# Side-chain chemistry of a minibinder against a mycobacterial cupin

A binder for this site must cover hydrophobic side chains without stranding the polar groups among them, which lose their hydrogen bonds to water on burial. The target, a cupin type-2 domain-containing protein from Mycobacterium, presents strands bearing aromatic and aliphatic residues, bordered by loops that mix leucines and alanines with histidines and aspartates.

Target sequence: MPAGRVLITGVDAFGRSCAVRDDPLVLQGDAGLAGLLYSVLCATPAVPSIAAGGRAADALDLAVAPGSIRWMVIEYAPGAEFSMHHTDTVDFDVVLSGSVELILDDGAHPLAAGDSLVVAGVDHGWRAGPQGCRLSVVTIGASAAQ

Starting design, a helical minibinder of 78 residues: GLERRKERARRMDADDVAAFLSRYLAENGERDRPALRVAASLLAAWLRANHDRVGPEELRKIRDANPVLAEMIILLLI

This is the structural model for those sequences.
Amino acid sequence: MPAGRVLITGVDAFGRSCAVRDDPLVLQGDAGLAGLLYSVLCATPAVPSIAAGGRAADALDLAVAPGSIRWMVIEYAPGAEFSMHHTDTVDFDVVLSGSVELILDDGAHPLAAGDSLVVAGVDHGWRAGPQGCRLSVVTIGASAAQ
Amino acid sequence: GLERRKERARRMDADDVAAFLSRYLAENGERDRPALRVAASLLAAWLRANHDRVGPEELRKIRDANPVLAEMIILLLI
Repeated sequence: MPAGRVLITGVDAFGRSCAVRDDPLVLQGDAGLAGLLYSVLCATPAVPSIAAGGRAADALDLAVAPGSIRWMVIEYAPGAEFSMHHTDTVDFDVVLSGSVELILDDGAHPLAAGDSLVVAGVDHGWRAGPQGCRLSVVTIGASAAQ
Repeated sequence: GLERRKERARRMDADDVAAFLSRYLAENGERDRPALRVAASLLAAWLRANHDRVGPEELRKIRDANPVLAEMIILLLI
């Protein structure tokens, strides 16, 4: 898979706009994350400040507090499946490459490169296509509904 | 309610929260979707409250305690 680039903007010591990070995209996994690789690109509090230098989150921020934001790139291995589950979040996803099915109670919804989706805190699962997939995922923490 | 359970779990260490969630799931059904939603919300709340003290070792303790919780940790990302 092509590496990709992570460019993060900020301001230099003189207040002028600049790149504060300019790195190859590097996806990470661990033993508990079979079939899933990811990179957290950015995380911000609910009300971010405009300041010199953006801040990347720590590599693994599993839970996103209400109103806070986590942006990551995720890759699912060919044919990887993830069971129906729930998170207290709203996710805005774009399929960057490959294909994936979003599994809802009403059935499987196929998505391909260029497609966008919103997972609005509903129960869902995933089934990656035969070539796997790569997604851009922006996650916003939500409060559990009554 | 759920908020009271979140508050009780907040101070637990990784072994204690894993045991608490495992007992909750055993009592309410490890395949019951409403119970799984509650357990996932409690785990997420615990992670939020303890983010500065949770690393690979703490996550390993939770994963090793219960295969349902091991899967749940992965699913919180996606």

The variants form a ranked series, each made from the running best and compared with it. Nothing was tested at the bench: the structures and all effects on binding are a model's predictions. Substitutions always refer to the binder.

## Helix 5 and the surface around target F82

I74R is predicted to bind better than the starting design. The isoleucine, in binder helix 5, rests against target G32, L33 and F82. Arginine keeps L33 and F82, exchanges G32 for A34, and forms a hydrogen bond to the A34 backbone. It probably suits this mixed surface because its aliphatic stem can pack while its tip donates hydrogen bonds. I74R is carried forward.

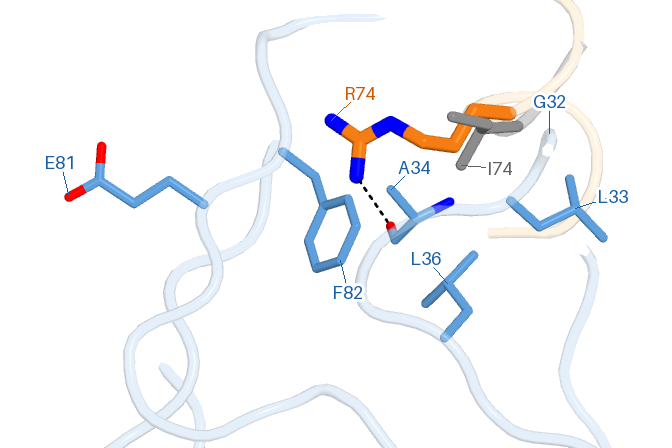
I74R near target G32, L33, A34 and F82, with the old side chain in gray, the new one in orange and target residues in blue. The close-ups each come from a single predicted structure, whose polar contacts are dashed; a bond that most other predictions lack is treated as absent in the text.

L75T also improves predicted binding and joins the running best. Threonine lies against target F82 and H85 as leucine does, although its backbone lacks the hydrogen bond to H85 in this structure. One turn away, binder E71 gains packing and hydrogen bonds with target S83. The smaller side chain may let the helix settle closer there, which would make the benefit indirect.

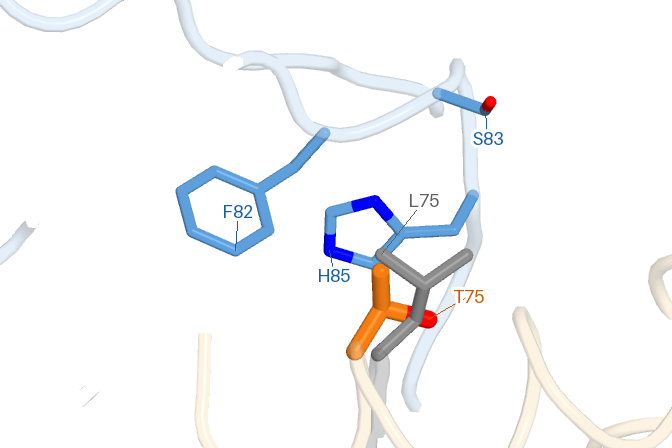
L75T beside target F82, S83 and H85.

E71K is predicted to bind far worse and is discarded. The glutamate contacts target S83 and hydrogen-bonds to both its side chain and its backbone. Lysine reverses the charge and cannot accept hydrogen bonds, a plausible cause of the loss. The variant cannot be placed reliably on the target, however, so its contacts are unknown.

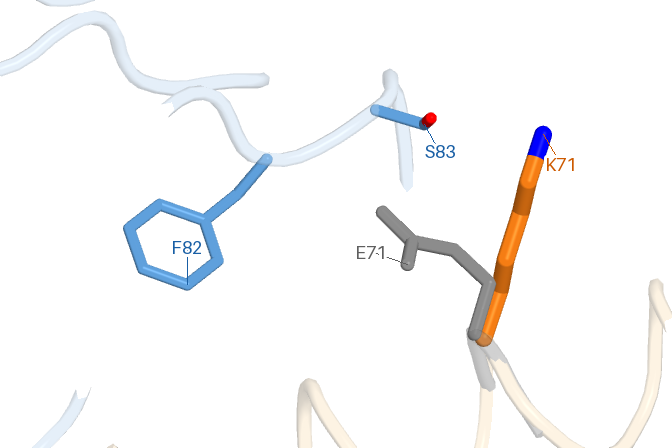
E71K overlaid on the earlier design's pose, with target F82 and S83.

## Helix 3, its adjoining loop and the target loops opposite

With H51K, predicted binding is about the same, and the running best stands. The histidine, in a binder loop, only grazes target L60, whereas lysine forms a salt bridge with target D61. Such an ion pair may do little more than repay the cost of taking water from its charges.

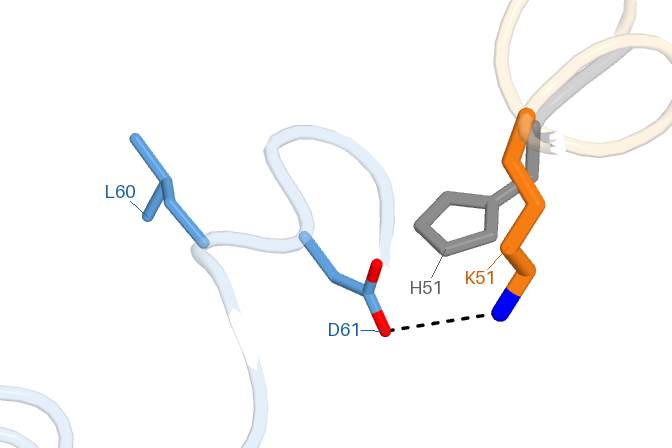
H51K next to target L60 and D61.

The double substitution A40N/A44Q is predicted to bind better. Both alanines lie in helix 3 and hardly reach the target, A40 near its H86 and A44 near its A63. N40 now packs against target H86 and hydrogen-bonds to its side chain and backbone. Q44 lies along target T87 and D88 and bonds to the backbone of H86 and D88. The longer amides appear to bridge a gap to this polar loop, but neither can be credited separately. Both are carried forward.

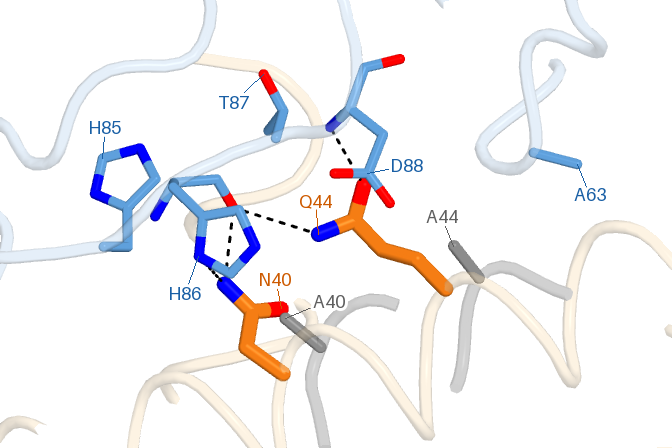
A40N/A44Q with target A63, H86, T87 and D88.

Q44I leaves predicted binding essentially unchanged, so glutamine stays. Isoleucine preserves the packing against target T87 and D88 but gives up the hydrogen bonds to the loop backbone. Those bonds therefore seem dispensable when a nonpolar side chain occupies the same space.

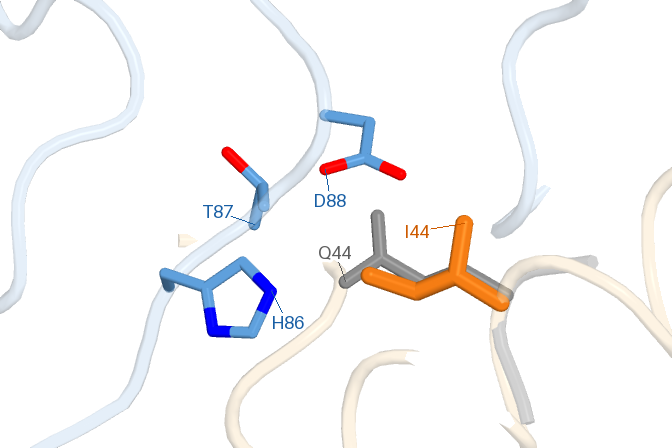
Q44I against target H86, T87 and D88.

## Binder position 74 and the loop around target L33

R74N is predicted to bind worse. In the running best, the arginine contacts target L33, A34 and F82 and hydrogen-bonds to the backbone of both A34 and E81. Asparagine keeps L33 and bonds to the target G32 backbone instead. It is polar, but apparently too short to span from this loop to the strand carrying F82.

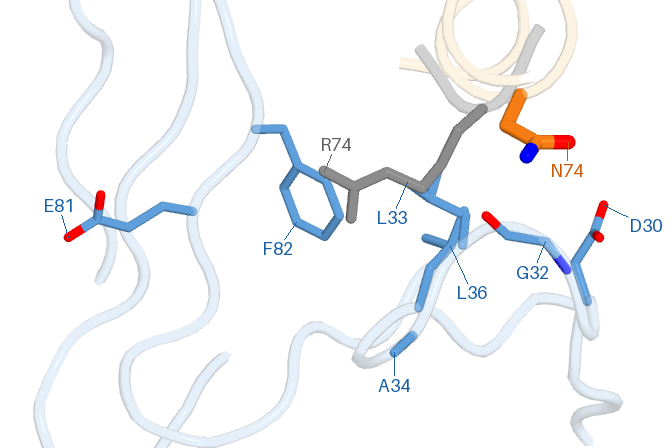
R74N among target G32, L33, A34, E81 and F82.

R74Y likewise weakens predicted binding, and arginine is retained. Tyrosine lies against target D30, G32 and L33 and hydrogen-bonds to D30, leaving A34, E81 and F82 behind. Binder R63 also loses its contact with target G32. The new interactions do not seem to replace the old ones.

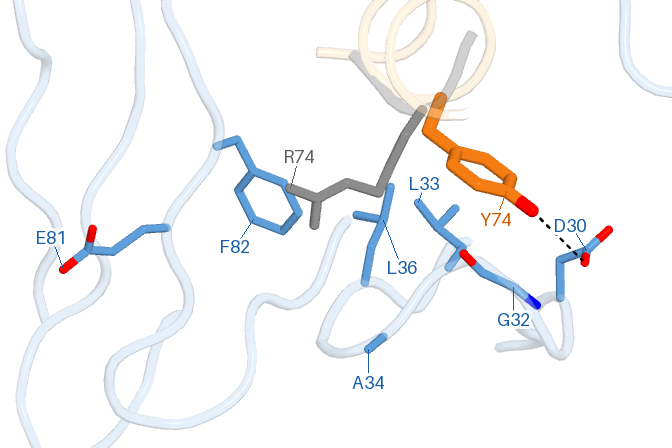
R74Y with target D30, G32, L33, A34 and F82.

## The arginines of helices 3 and 4

R48W is predicted to bind far worse and is not kept. From helix 3, the arginine packs against target A63 and P66 and hydrogen-bonds to the backbone of A63, V64, D88 and A142. Tryptophan merely rests on target A65. A flexible side chain ending in a guanidinium group can serve carbonyls from separate loops, an arrangement that a rigid indole probably cannot reach.

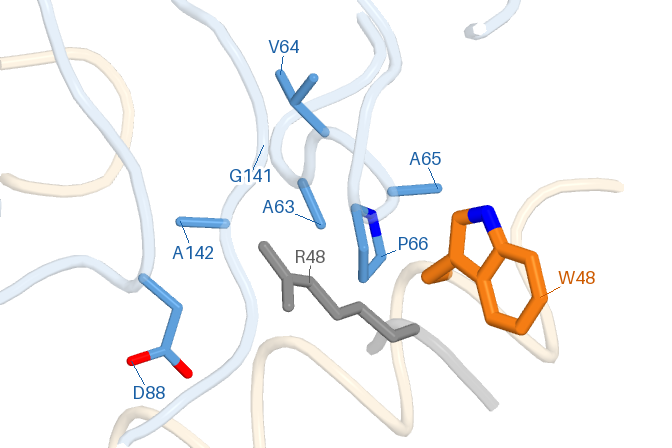
R48W with target A63, V64, A65, P66, D88 and A142.

For R63L, predicted binding is again far worse, and the running best is unchanged. This helix 4 arginine simply leans on target G32, yet the leucine variant has no dependable bound arrangement. That modest contact does not explain so large an effect.

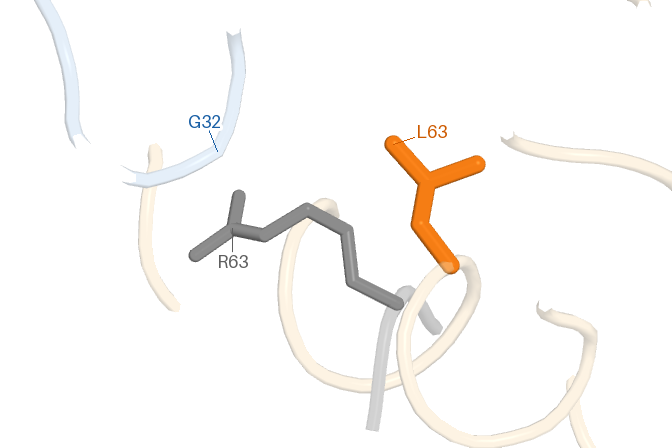
R63L overlaid on the earlier design's pose, beside target G32.

R37M/R63E is predicted to bind worse and is set aside. Binder R37 contacts target H86 and forms a salt bridge with D123; methionine packs against H85, H86 and D123 but cannot pair with the charge. Binder E63 loses target G32 and finds no lasting partner. Removing positive charge near an acidic surface is a plausible cost, though it cannot be divided between the substitutions.

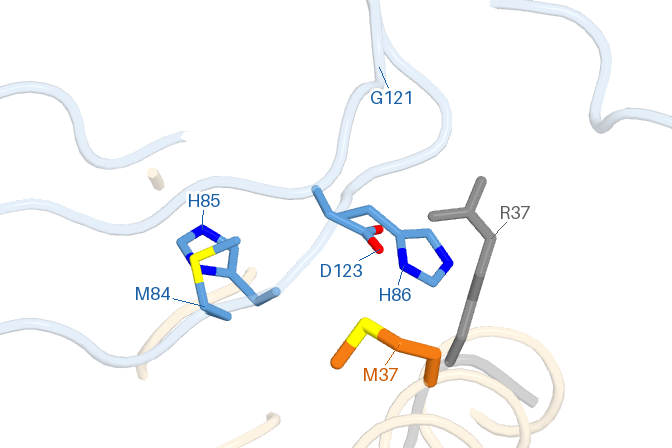
R37M near target H85, H86 and D123.

## The binder's tail and the hydrophobic patch

L77Q worsens predicted binding, so leucine remains. From the binder's C-terminal loop, it nestles among target L33, L60, L62, M72 and I74. Glutamine leaves this cluster and lies against target R70. These nonpolar side chains offer an amide little in return for lost water, which probably accounts for the preference.

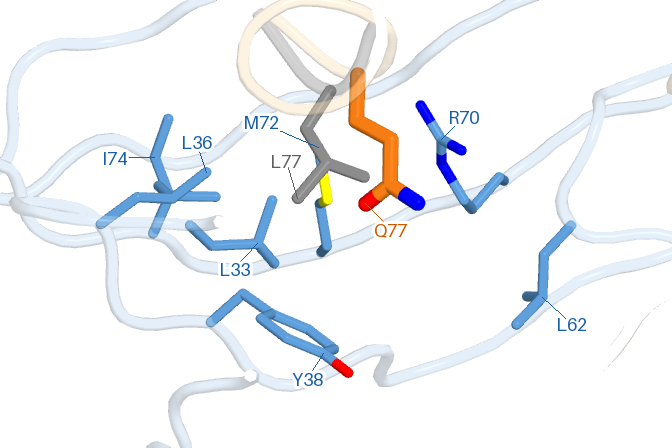
L77Q with target L33, L62, R70, M72 and I74.

## Target backbone facing binder positions 48 and 74

R48Y is predicted to bind far worse than the running best. Like tryptophan, tyrosine contacts only target A65 and reproduces none of arginine's hydrogen bonds to the backbone. The agreement suggests that bulky rings fit this junction of loops poorly, even when they carry a donor.

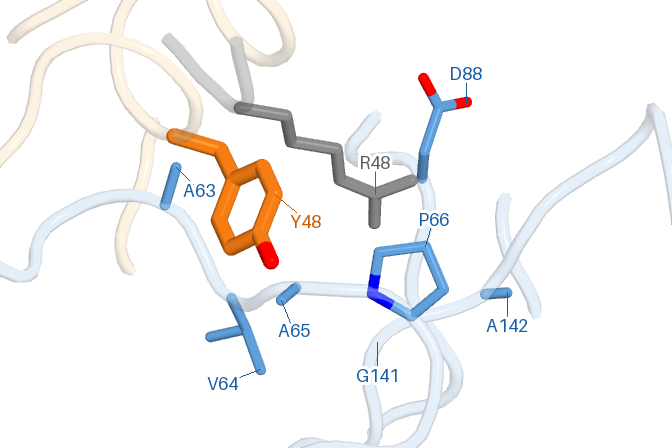
R48Y near target A63, V64, A65, D88 and A142.

With R74E, the binder is predicted to bind worse. Glutamate preserves packing against target L33 and F82 and a hydrogen bond to the A34 backbone, but loses the packing on A34 and the bond to the E81 backbone. Its negative charge may also be unwelcome near target E81.

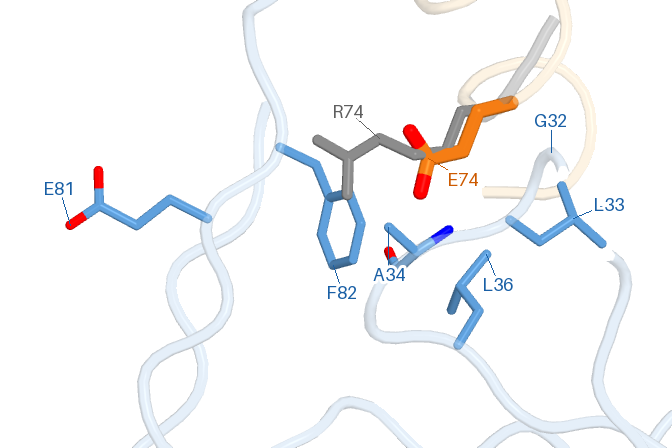
R74E beside target L33, A34, E81 and F82.

R74F also lowers predicted affinity. The ring finds hydrophobic partners in target L33, L36 and F82 but makes no hydrogen bonds, so packing alone appears insufficient. As with asparagine, tyrosine and glutamate here, binder E71 loses its bond to the target S83 backbone, hinting that R74 helps position its neighbor. Arginine stays at both 48 and 74.

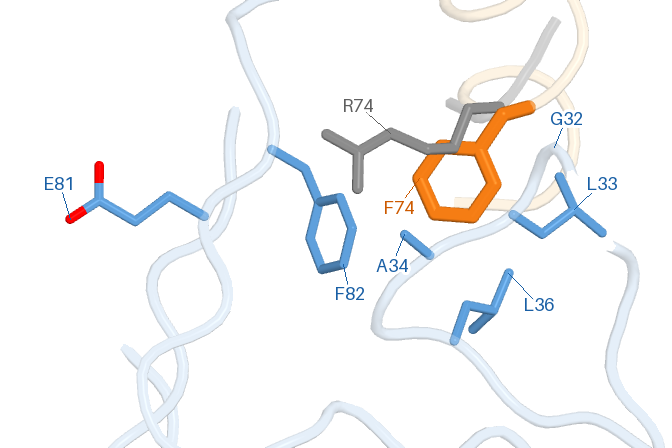
R74F with target L33, L36 and F82.

R48K/R63T is predicted to bind worse and is not adopted. Lysine forms a salt bridge with target D88 in place of arginine's packing and backbone hydrogen bonds, while threonine loses target G32 and makes no persistent contact. Positive charge alone thus does not reproduce the contacts of R48, but the outcome could arise at either position.

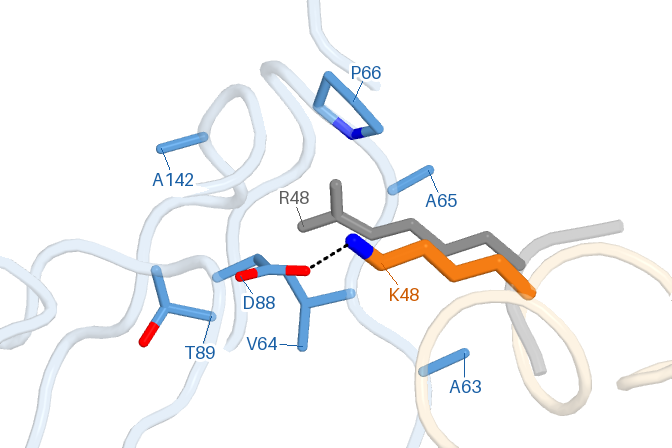
R48K near target A63, V64, D88 and A142.

N40T/R48N is predicted to bind about as well as the running best, which it does not replace. Threonine still touches target H86, without hydrogen bonds. Asparagine at 48 contacts target A65 and keeps the bond to the V64 backbone, while binder S41 shifts its hydrogen bond from target H86 to D88. Arginine at 48 is therefore replaceable, at least alongside T40. A small amide may suffice because it still engages the target backbone, unlike tryptophan, tyrosine or lysine.

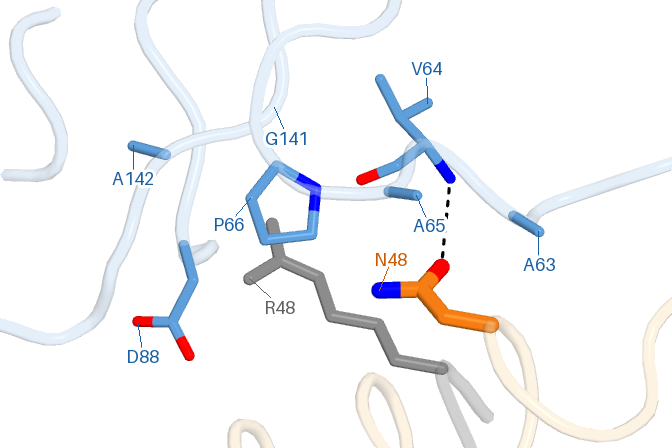
R48N with target A63, V64, A65, P66 and D88.

## The acidic patch at target D105 and D123

R33I is predicted to bind worse, and arginine is kept. This helix 3 residue lies against target M84 and forms salt bridges with D105 and D123. Isoleucine makes no stable contact with the target, presumably lacking both the reach and the charge that these carboxylates call for.

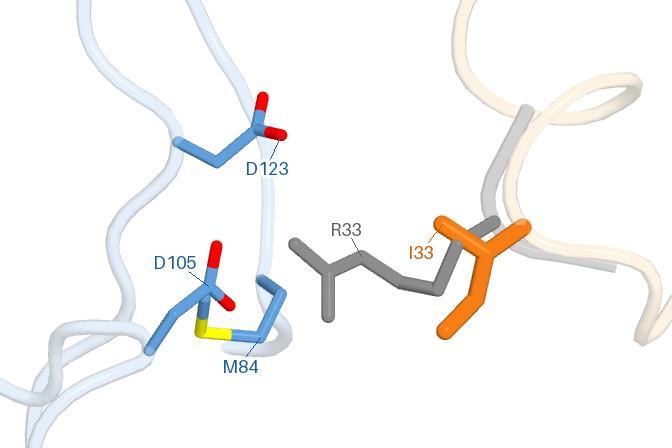
R33I with target M84, D105 and D123.

## The pocket around target W126

I78N makes no appreciable difference to predicted binding and is not carried forward. The binder's terminal isoleucine sits among target L36, Y76, F82 and W126, with its backbone hydrogen-bonded to H124 and W126. Asparagine keeps these backbone bonds and adds one to target H85. Its side chain packs against target I74, W126 and V137 and hydrogen-bonds to Y76 and D93. The pocket seems to offer enough polar partners to offset the lost hydrophobic contact.

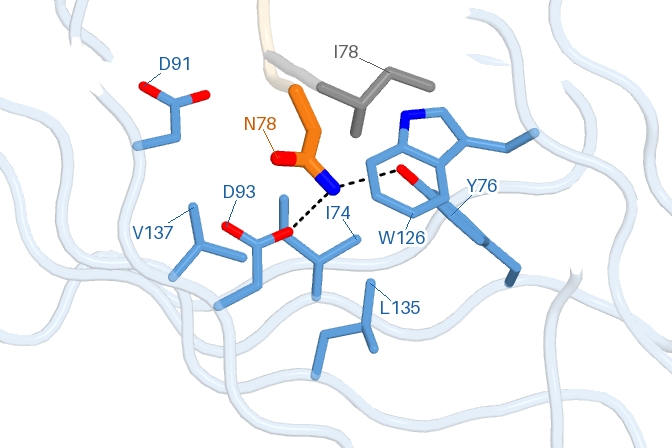
I78N among target I74, Y76, D93, W126 and V137.

## The interface as a whole

The best design overall carries A40N/A44Q/I74R/L75T. It is predicted to bind far better than the starting design, and its interface is modelled with confidence.

Final sequence: GLERRKERARRMDADDVAAFLSRYLAENGERDRPALRVANSLLQAWLRANHDRVGPEELRKIRDANPVLAEMIRTLLI

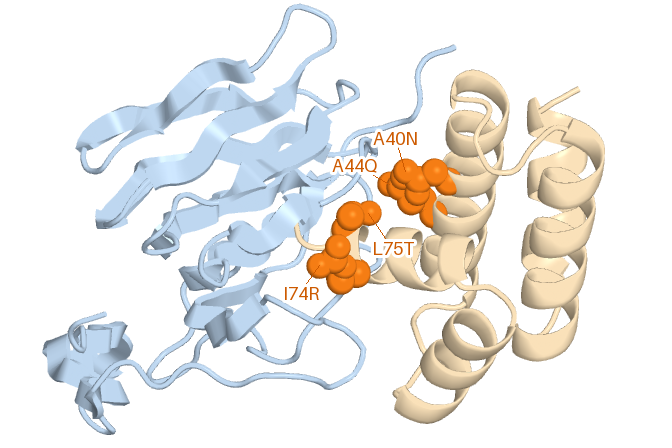
The final complex, with the target in pale blue, the binder in pale orange and side chains that differ from the start as orange spheres.

The predictions favor a binder that seats its tail among the target's hydrophobic residues and hydrogen-bonds to the surrounding loops. In the tail, position 77 prefers leucine to glutamine, whereas 78 accepts isoleucine or asparagine, both with the backbone bonded to target H124 and W126. On helix 5, the favored residues are glutamate at 71 facing target S83, threonine at 75, and arginine at 74, which combines packing with bonds to the target backbone.

On helix 3, the predictions favor arginine at 33 against the target's aspartates and, less certainly, at 37. Positions 40 and 44 do better as a pair with side chains that reach the loop around target H86, and 44 can be polar or aliphatic. Position 48 suits a donor to the target backbone: arginine, or asparagine when paired with T40. On helix 4, R63 is best retained, although its contacts do not show why.

The largest predicted penalties, and so the main things to avoid, are tryptophan or tyrosine at 48, leucine at 63 and lysine at 71. An added salt bridge, as at 51, need not improve predicted binding.